Mutating a minibinder against a bacterial phosphohistidine phosphatase

The target is a bacterial phosphohistidine phosphatase, an enzyme that removes phosphate from histidine.

Target sequence: MKKLIFIRHGRAEDQVAGISDFERSLTVKGKVISREMACRFKEKENKHGLLFITSPAFRALETAYIFAGEFGIKPEEIQIDSNLYFRADIKHLITILNKTDKEIETIALFGHNPSITELPDRLCRDGCEFLTKTSIVCISFPVSKWSELKTDSGKQEYFLKPVKKNEQDLYT

Starting binder, 68 residues: MTKEEEVLKILESLKTLDKREYIRKFRELMKENFPEVFDAIFEMKKDATDESKKLYAKLIAEVIKGII

Folding the sequences together gives this model.
Amino acid sequence: MKKLIFIRHGRAEDQVAGISDFERSLTVKGKVISREMACRFKEKENKHGLLFITSPAFRALETAYIFAGEFGIKPEEIQIDSNLYFRADIKHLITILNKTDKEIETIALFGHNPSITELPDRLCRDGCEFLTKTSIVCISFPVSKWSELKTDSGKQEYFLKPVKKNEQDLYT
Amino acid sequence: MTKEEEVLKILESLKTLDKREYIRKFRELMKENFPEVFDAIFEMKKDATDESKKLYAKLIAEVIKGII
Repeated sequence: MKKLIFIRHGRAEDQVAGISDFERSLTVKGKVISREMACRFKEKENKHGLLFITSPAFRALETAYIFAGEFGIKPEEIQIDSNLYFRADIKHLITILNKTDKEIETIALFGHNPSITELPDRLCRDGCEFLTKTSIVCISFPVSKWSELKTDSGKQEYFLKPVKKNEQDLYT
Repeated sequence: MTKEEEVLKILESLKTLDKREYIRKFRELMKENFPEVFDAIFEMKKDATDESKKLYAKLIAEVIKGII
């Protein structure tokens, strides 16, 4: 069984003069929520056969580093894929899969909408819902090799969204 | 000392800067010292080599430690 996990980056700073979109870093709130989601991810996953691949953009890489910290995965162990920034599609994903060693059981991909939502939606047998910032979707495939993975064949194992406090918490 | 080591030392000395100034300085250091990496990773003008990705990963890890 192989798993693909799609993670949308956390909340990032607005673009300002002298800071390009590529260089937008996480906000303080984006870091806090990313740490919370990383803990929930750790409860679902383990380090065995786990590979992290991220967009090179600051906000995605920063999110990936927060998640990797829960497993003791070092920065040098995280792979960078520029197509995850704005051009990721099924063709690019297949290219990633064809290069991935068979002993890797799980790939966690850190990226951006729209592709970070579109990829799992295309892969899941029943589709997948929209990923909000810092959301996580895990899709499993009944294959022994990454080269056997096909669209519209995956099973959603879990979908985790950040939890916001709401006004109802104040009245109970 | 390698160029990588020199840049890492400079980044350590800059950690007291304002976050935006630190990020701007990092961009400048990459452009000046590693133009091949800068073109491939920051500007996406060409495919990044494995060596460029490893260098970027190491340097950006230091920058992320410095961002408040």

The site on the target combines a largely hydrophobic patch (Phe22, Pro56, Phe58, Leu61, Tyr65, Ile80) with polar neighbours such as Glu13, Glu23, Lys31 and Glu62. The binder meets it mainly through helices 2 and 4. Every structure and effect reported here is computed rather than measured. Each variant is built on the running best, initially the starting binder, and compared with it.

Variant 1. The binder takes Lys19Ser and Ile64Val. Lys19, in helix 2, forms a salt bridge with target Glu13 and hydrogen bonds with Ser25 and the Leu26 backbone. Ile64, in helix 4, rests against target Glu62 and Tyr65. The predicted outcome is a large loss of affinity. No reliable pose emerges, and either shortened side chain could be responsible.

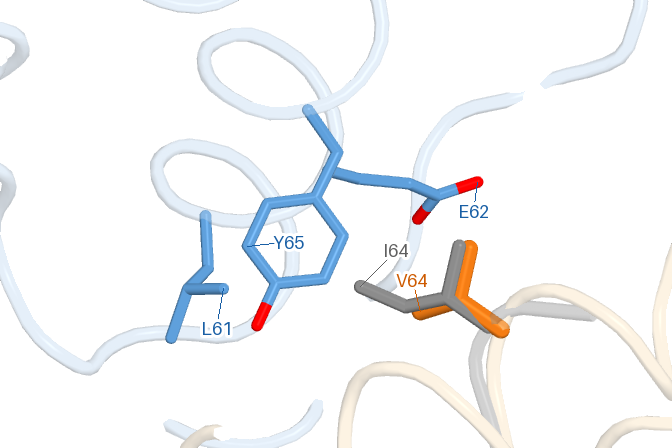
Ile64Val, laid onto the earlier pose near target Leu61, Glu62 and Tyr65, with the old side chain gray, the new one orange and target residues blue. Each close-up shows one of several predicted models, with close polar atoms joined by dashes; the text counts only contacts that most of the models share.

Variant 2. Tyr56Trp replaces a helix 4 residue that contacts target Phe22, Pro56, Leu61 and Ile80 and hydrogen bonds to the Pro56 backbone. With it in place, predicted engagement is far worse than for the running best. The binder's placement becomes uncertain. Tryptophan is bulkier and lacks the hydroxyl, so it probably fits this pocket poorly.

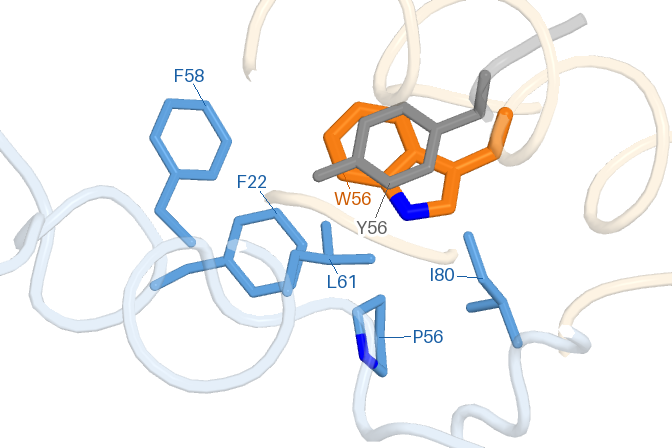
Tyr56Trp with target Phe22, Pro56, Phe58, Leu61 and Ile80.

Variant 3. Ile64Ala, on its own, trims the binder side chain lying against target Glu62 and Tyr65. Predicted binding is greatly diminished. There is no dependable pose, which suggests that a methyl group covers too little of the target helix.

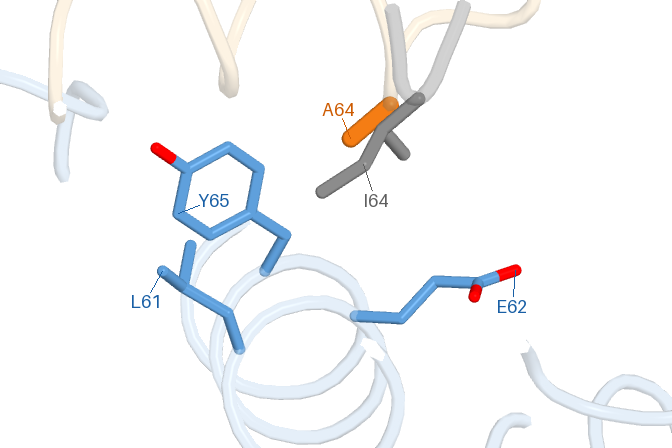
Ile64Ala, laid onto the earlier pose near target Leu61, Glu62 and Tyr65.

Variant 4. Ala40Tyr changes a helix 3 residue that only grazes target Ser82. Computed affinity falls sharply. The complex has no clear arrangement, perhaps because there is no room here for a ring.

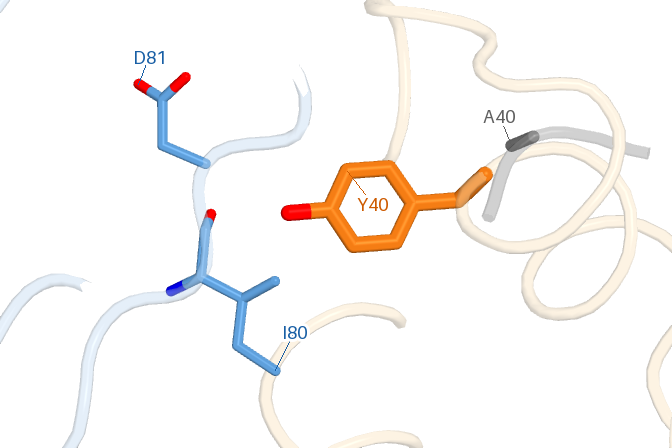
Ala40Tyr with target Ile80 and Asp81.

Variant 5. Ile23Val removes one carbon from a helix 2 side chain nestled among target Ile19, Glu23 and Phe58. The target is predicted to be engaged far less well. That so small a change leaves the pose unresolved suggests that isoleucine's full reach is needed.

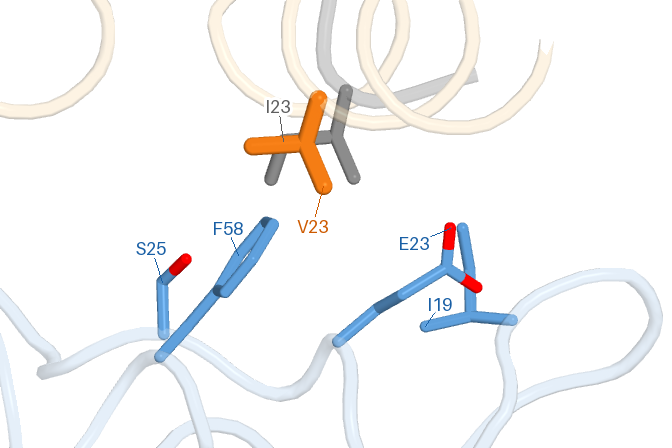
Ile23Val with target Ile19, Glu23, Ser25 and Phe58.

Variant 6. Met44Gly removes the side chain of a binder loop residue that leans on target Phe22, Tyr85 and Phe86. Predicted binding is greatly enhanced, and this becomes the running best. Gly44 only brushes Phe86, and binder Ala57 loses its backbone hydrogen bond to target Tyr65. These losses do not explain the gain; possibly methionine crowds the interface, or glycine lets the loop turn more easily.

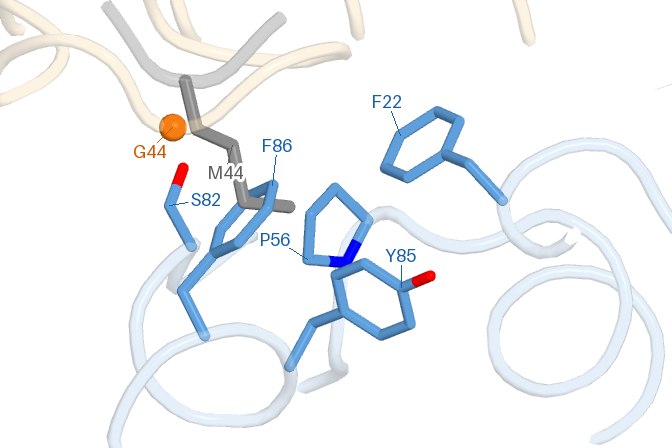
Met44Gly with target Phe22, Pro56, Ser82, Tyr85 and Phe86.

Variant 7. Ala40Val alters a binder residue now in light contact with target Ser82 and Phe86. The predicted outcome is a steep drop in affinity. No trustworthy pose results. As with tyrosine, extra bulk may be the trouble, and valine also suits a helix less well than alanine.

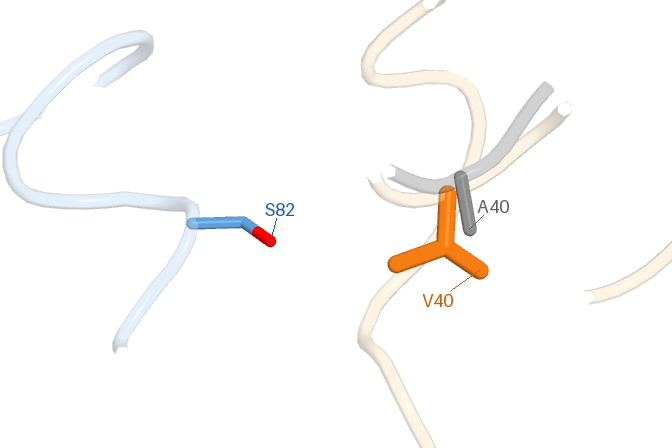
Ala40Val with target Ser82.

Variant 8. Phe26Arg replaces the helix 2 ring that lies against target Phe58. Modelled engagement is much poorer than for the running best. The binder finds no settled position, probably because a charged, flexible side chain is a poor partner for this aromatic surface.

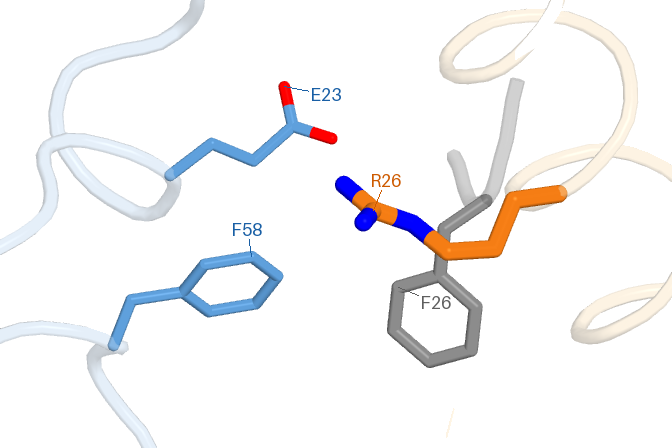
Phe26Arg with target Glu23 and Phe58.

Variant 9. The binder takes Lys19Pro and Ala57Arg. Lys19 holds target Glu13, Ser25 and Leu26, though it sits near the like-charged Lys31. Ala57, in helix 4, just reaches target Tyr65 and Ile80. Predicted binding is much diminished. Arg57 contacts target Glu76 and Ile80 and hydrogen bonds to the Glu76 backbone. Pro19 makes no lasting contact, and binder Ile23 and Arg24 lose their hold on target residues 17 to 19. Proline may disturb helix 2, but the two effects cannot be separated.

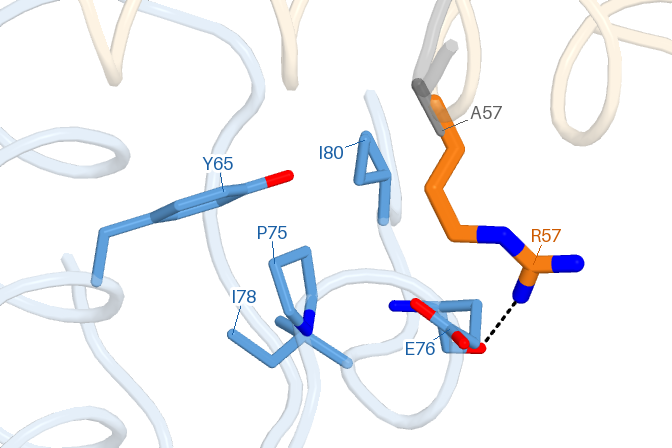
Ala57Arg with target Tyr65, Pro75, Glu76, Ile78 and Ile80.

Variant 10. Tyr56Val puts a small branched residue where the binder's ring meets target Phe22, Pro56, Leu61 and Ile80. A large loss of affinity is predicted. The pose is indeterminate; valine presumably neither fills the pocket nor replaces the hydrogen bond to Pro56.

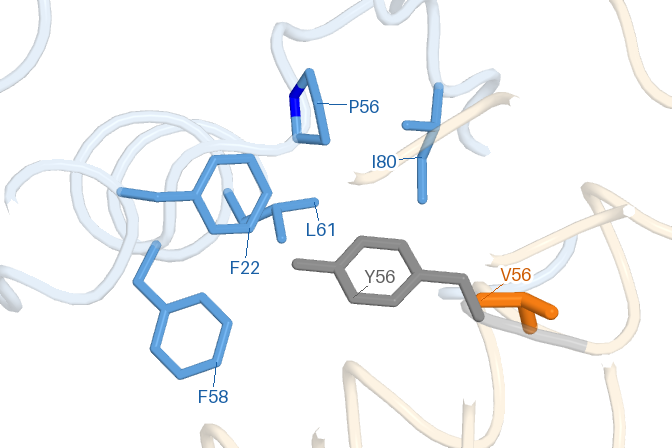
Tyr56Val with target Phe22, Pro56, Phe58, Leu61 and Ile80.

Variant 11. Tyr56Arg offers a long, charged side chain to the same four target residues. The target is predicted to be engaged far more weakly. Again no credible pose appears. Burying a charge is costly, and the three substitutions together suggest a pocket matched to tyrosine's shape and hydroxyl.

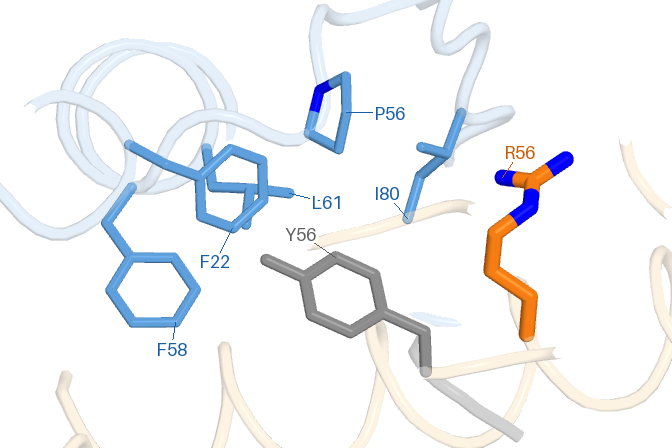
Tyr56Arg with target Phe22, Pro56, Phe58, Leu61 and Ile80.

Variant 12. Lys19Glu reverses the binder charge that pairs with target Glu13, beside Ser25, Leu26 and Lys31. Computed binding is greatly diminished. Glu19 gains a salt bridge with Lys31, but gives up all three of lysine's polar bonds and approaches the negative target Glu62. One new ion pair apparently cannot replace that network.

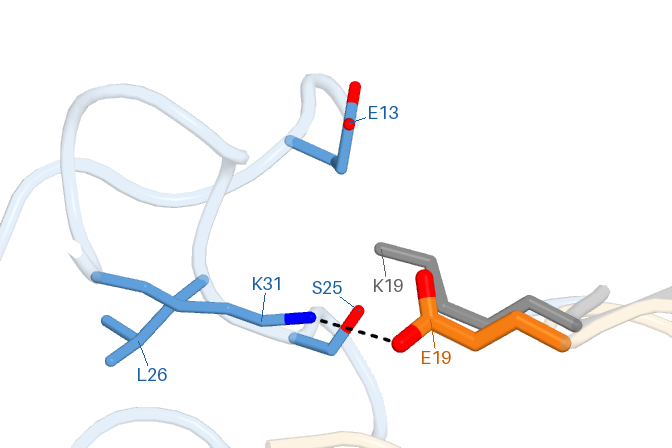
Lys19Glu with target Glu13, Ser25, Leu26 and Lys31.

Variant 13. Glu43Ser shortens a helix 3 residue that skims target Phe86. The prediction is a large loss of affinity. Ser43 still skims Phe86, so local contacts give no explanation. Binder residues 40 and 41 gain backbone hydrogen bonds to target Ser82, while helix 2 loses contacts with target Ala17, Ile19 and Leu26, hinting at an unfavorable shift of the binder.

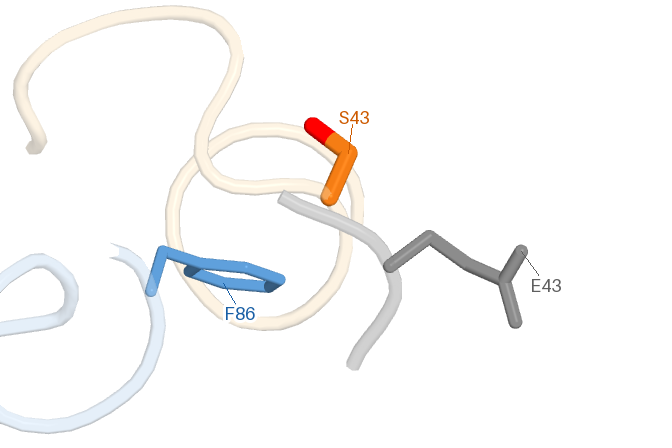
Glu43Ser with target Phe86.

Variant 14. Lys53Gln neutralizes a helix 4 residue that, in the running best, hardly reaches target Ile80. Predicted engagement is better, and the mutation joins Met44Gly in the new running best. Gln53 hydrogen bonds to the target Ser82 backbone. Binder Ile41 now meets target Phe22 and Ala57 settles on Ile80, although Lys19 loses its bond to Leu26. The shorter amide probably suits this exposed backbone and allows closer seating.

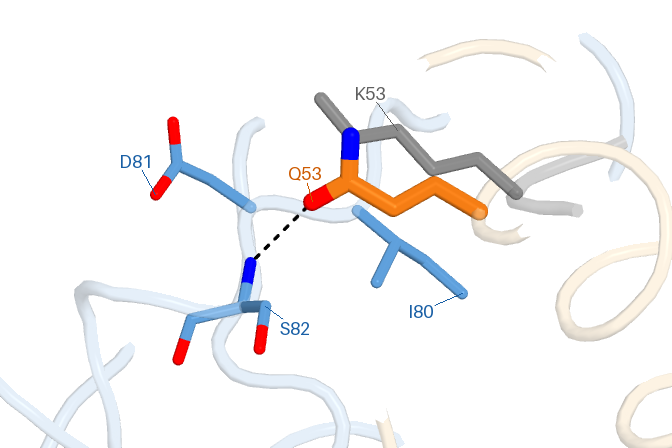
Lys53Gln with target Ile80, Asp81 and Ser82.

Variant 15. Arg27Tyr replaces a helix 2 residue that lies along target Glu23 and forms a salt bridge with it. Predicted binding is diminished. Tyr27 contacts target Phe22, Glu23 and Phe58, but the salt bridge is gone. Binder Lys19 also releases target Glu13 and Ser25, though Arg20 picks up Glu13. The added packing seems not to repay the lost polar bonds.

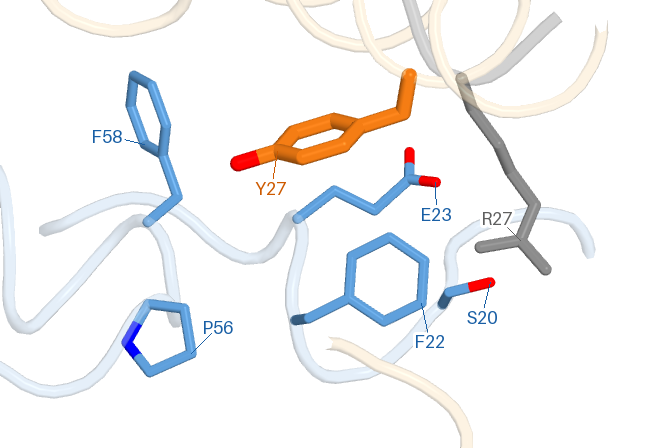
Arg27Tyr with target Ser20, Phe22, Glu23, Pro56 and Phe58.

Variant 16. Ala61Ser and Lys65Leu both lie in helix 4. Ala61 rests on target Tyr65, while Lys65 has no consistent partner. A gain of affinity is predicted, and both mutations enter the running best. Ser61 only lightly touches target Tyr65 and Pro75, whereas Leu65 packs against both. Binder Ile64 reaches target Phe58, Arg20 pairs with Glu13, and Lys19 regains Leu26. Hydrophobic cover from leucine is a plausible cause, but neither mutation is tested alone.

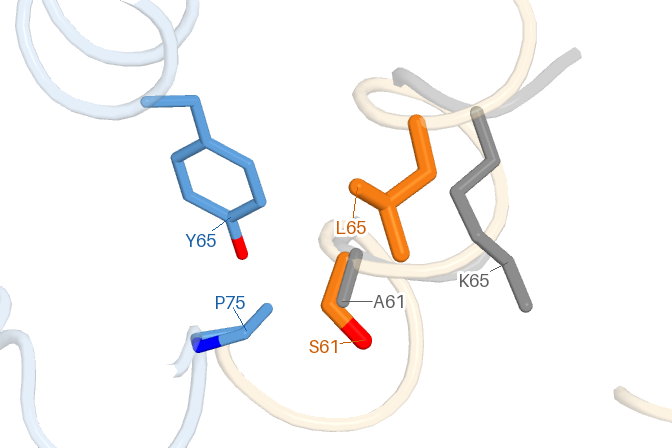
Ala61Ser and Lys65Leu with target Tyr65 and Pro75.

Variant 17. The binder takes Lys19Val and Ile68Lys. Lys19 bonds to target Glu13, Ser25 and Leu26. The terminal Ile68 leans on target Glu62 and makes a backbone hydrogen bond to Arg35. Modelled engagement is worse than for the running best. Val19 has no stable partner, Lys68 only grazes target Lys31, and binder Arg20 loses Glu13. A new salt bridge between binder Asp47 and target Arg87 apparently does not compensate, and either mutation may contribute to the decline.

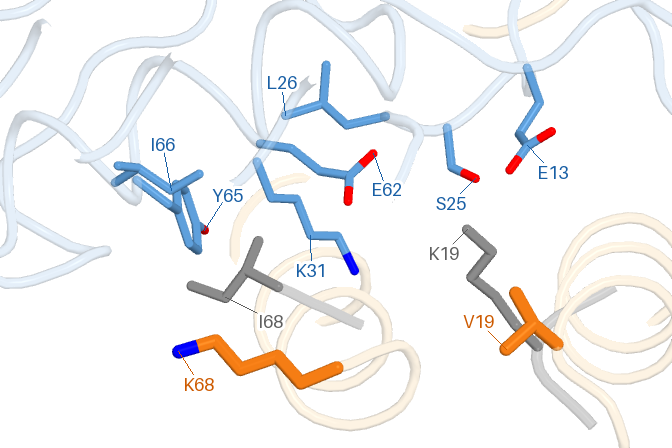
Ile68Lys and Lys19Val with target Glu13, Ser25, Leu26, Lys31, Glu62, Tyr65 and Ile66.

Variant 18. Phe42Pro replaces a helix 3 ring that sits against target Phe22 and Glu23. Predicted binding is sharply diminished. Pro42 keeps only Phe22, while binder Tyr56 loses target Leu61 and Arg20 loses Glu13. Proline covers less surface and cannot donate a helical hydrogen bond, so it probably distorts the fit.

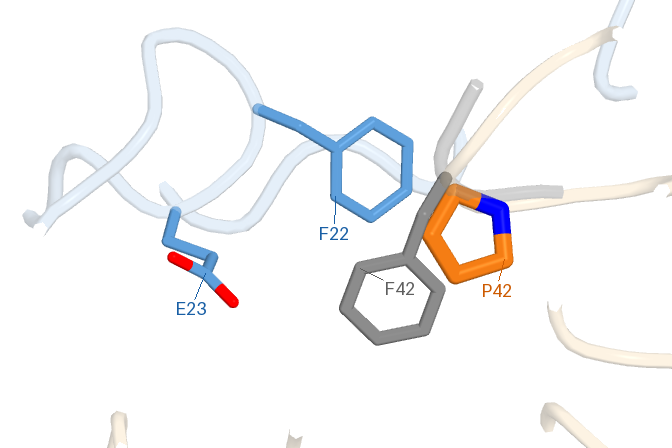
Phe42Pro with target Phe22 and Glu23.

The best design overall is variant 16, carrying Met44Gly, Lys53Gln, Ala61Ser and Lys65Leu. Its modelled interface is confident, and it is predicted to bind far better than the starting binder.

Final sequence: MTKEEEVLKILESLKTLDKREYIRKFRELMKENFPEVFDAIFEGKKDATDESQKLYAKLISEVILGII

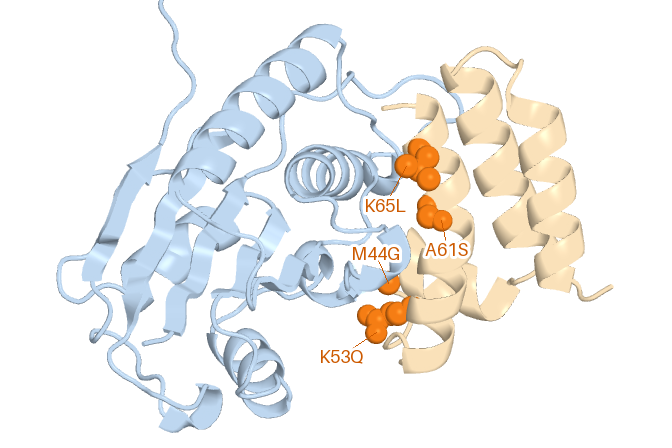
The final complex, with the target pale blue, the binder pale orange and the side chains that differ from the start as orange spheres.

Against this target, the predictions favor close hydrophobic packing bordered by positive charges. Binder position 56 needs tyrosine for the pocket formed by target Phe22, Pro56, Leu61 and Ile80. Binder Ile23 and Phe26 cover target Phe58, Phe42 covers Phe22, and Ile64 lies along the helix bearing Glu62 and Tyr65. At the rim, binder Lys19 and Arg27 are preferred opposite target Glu13 and Glu23.

The predictions also favor glycine at binder position 44, glutamine at 53 facing the target Ser82 backbone, and the Ser61 and Leu65 pair beside target Tyr65 and Pro75. They argue against shrinking binder residues 23 or 64, putting charge at 26 or 56, enlarging Ala40, and replacing Glu43 with serine or Phe42 with proline. New contacts alone do not justify a mutation, especially when they cost helix 2 its hold on the target.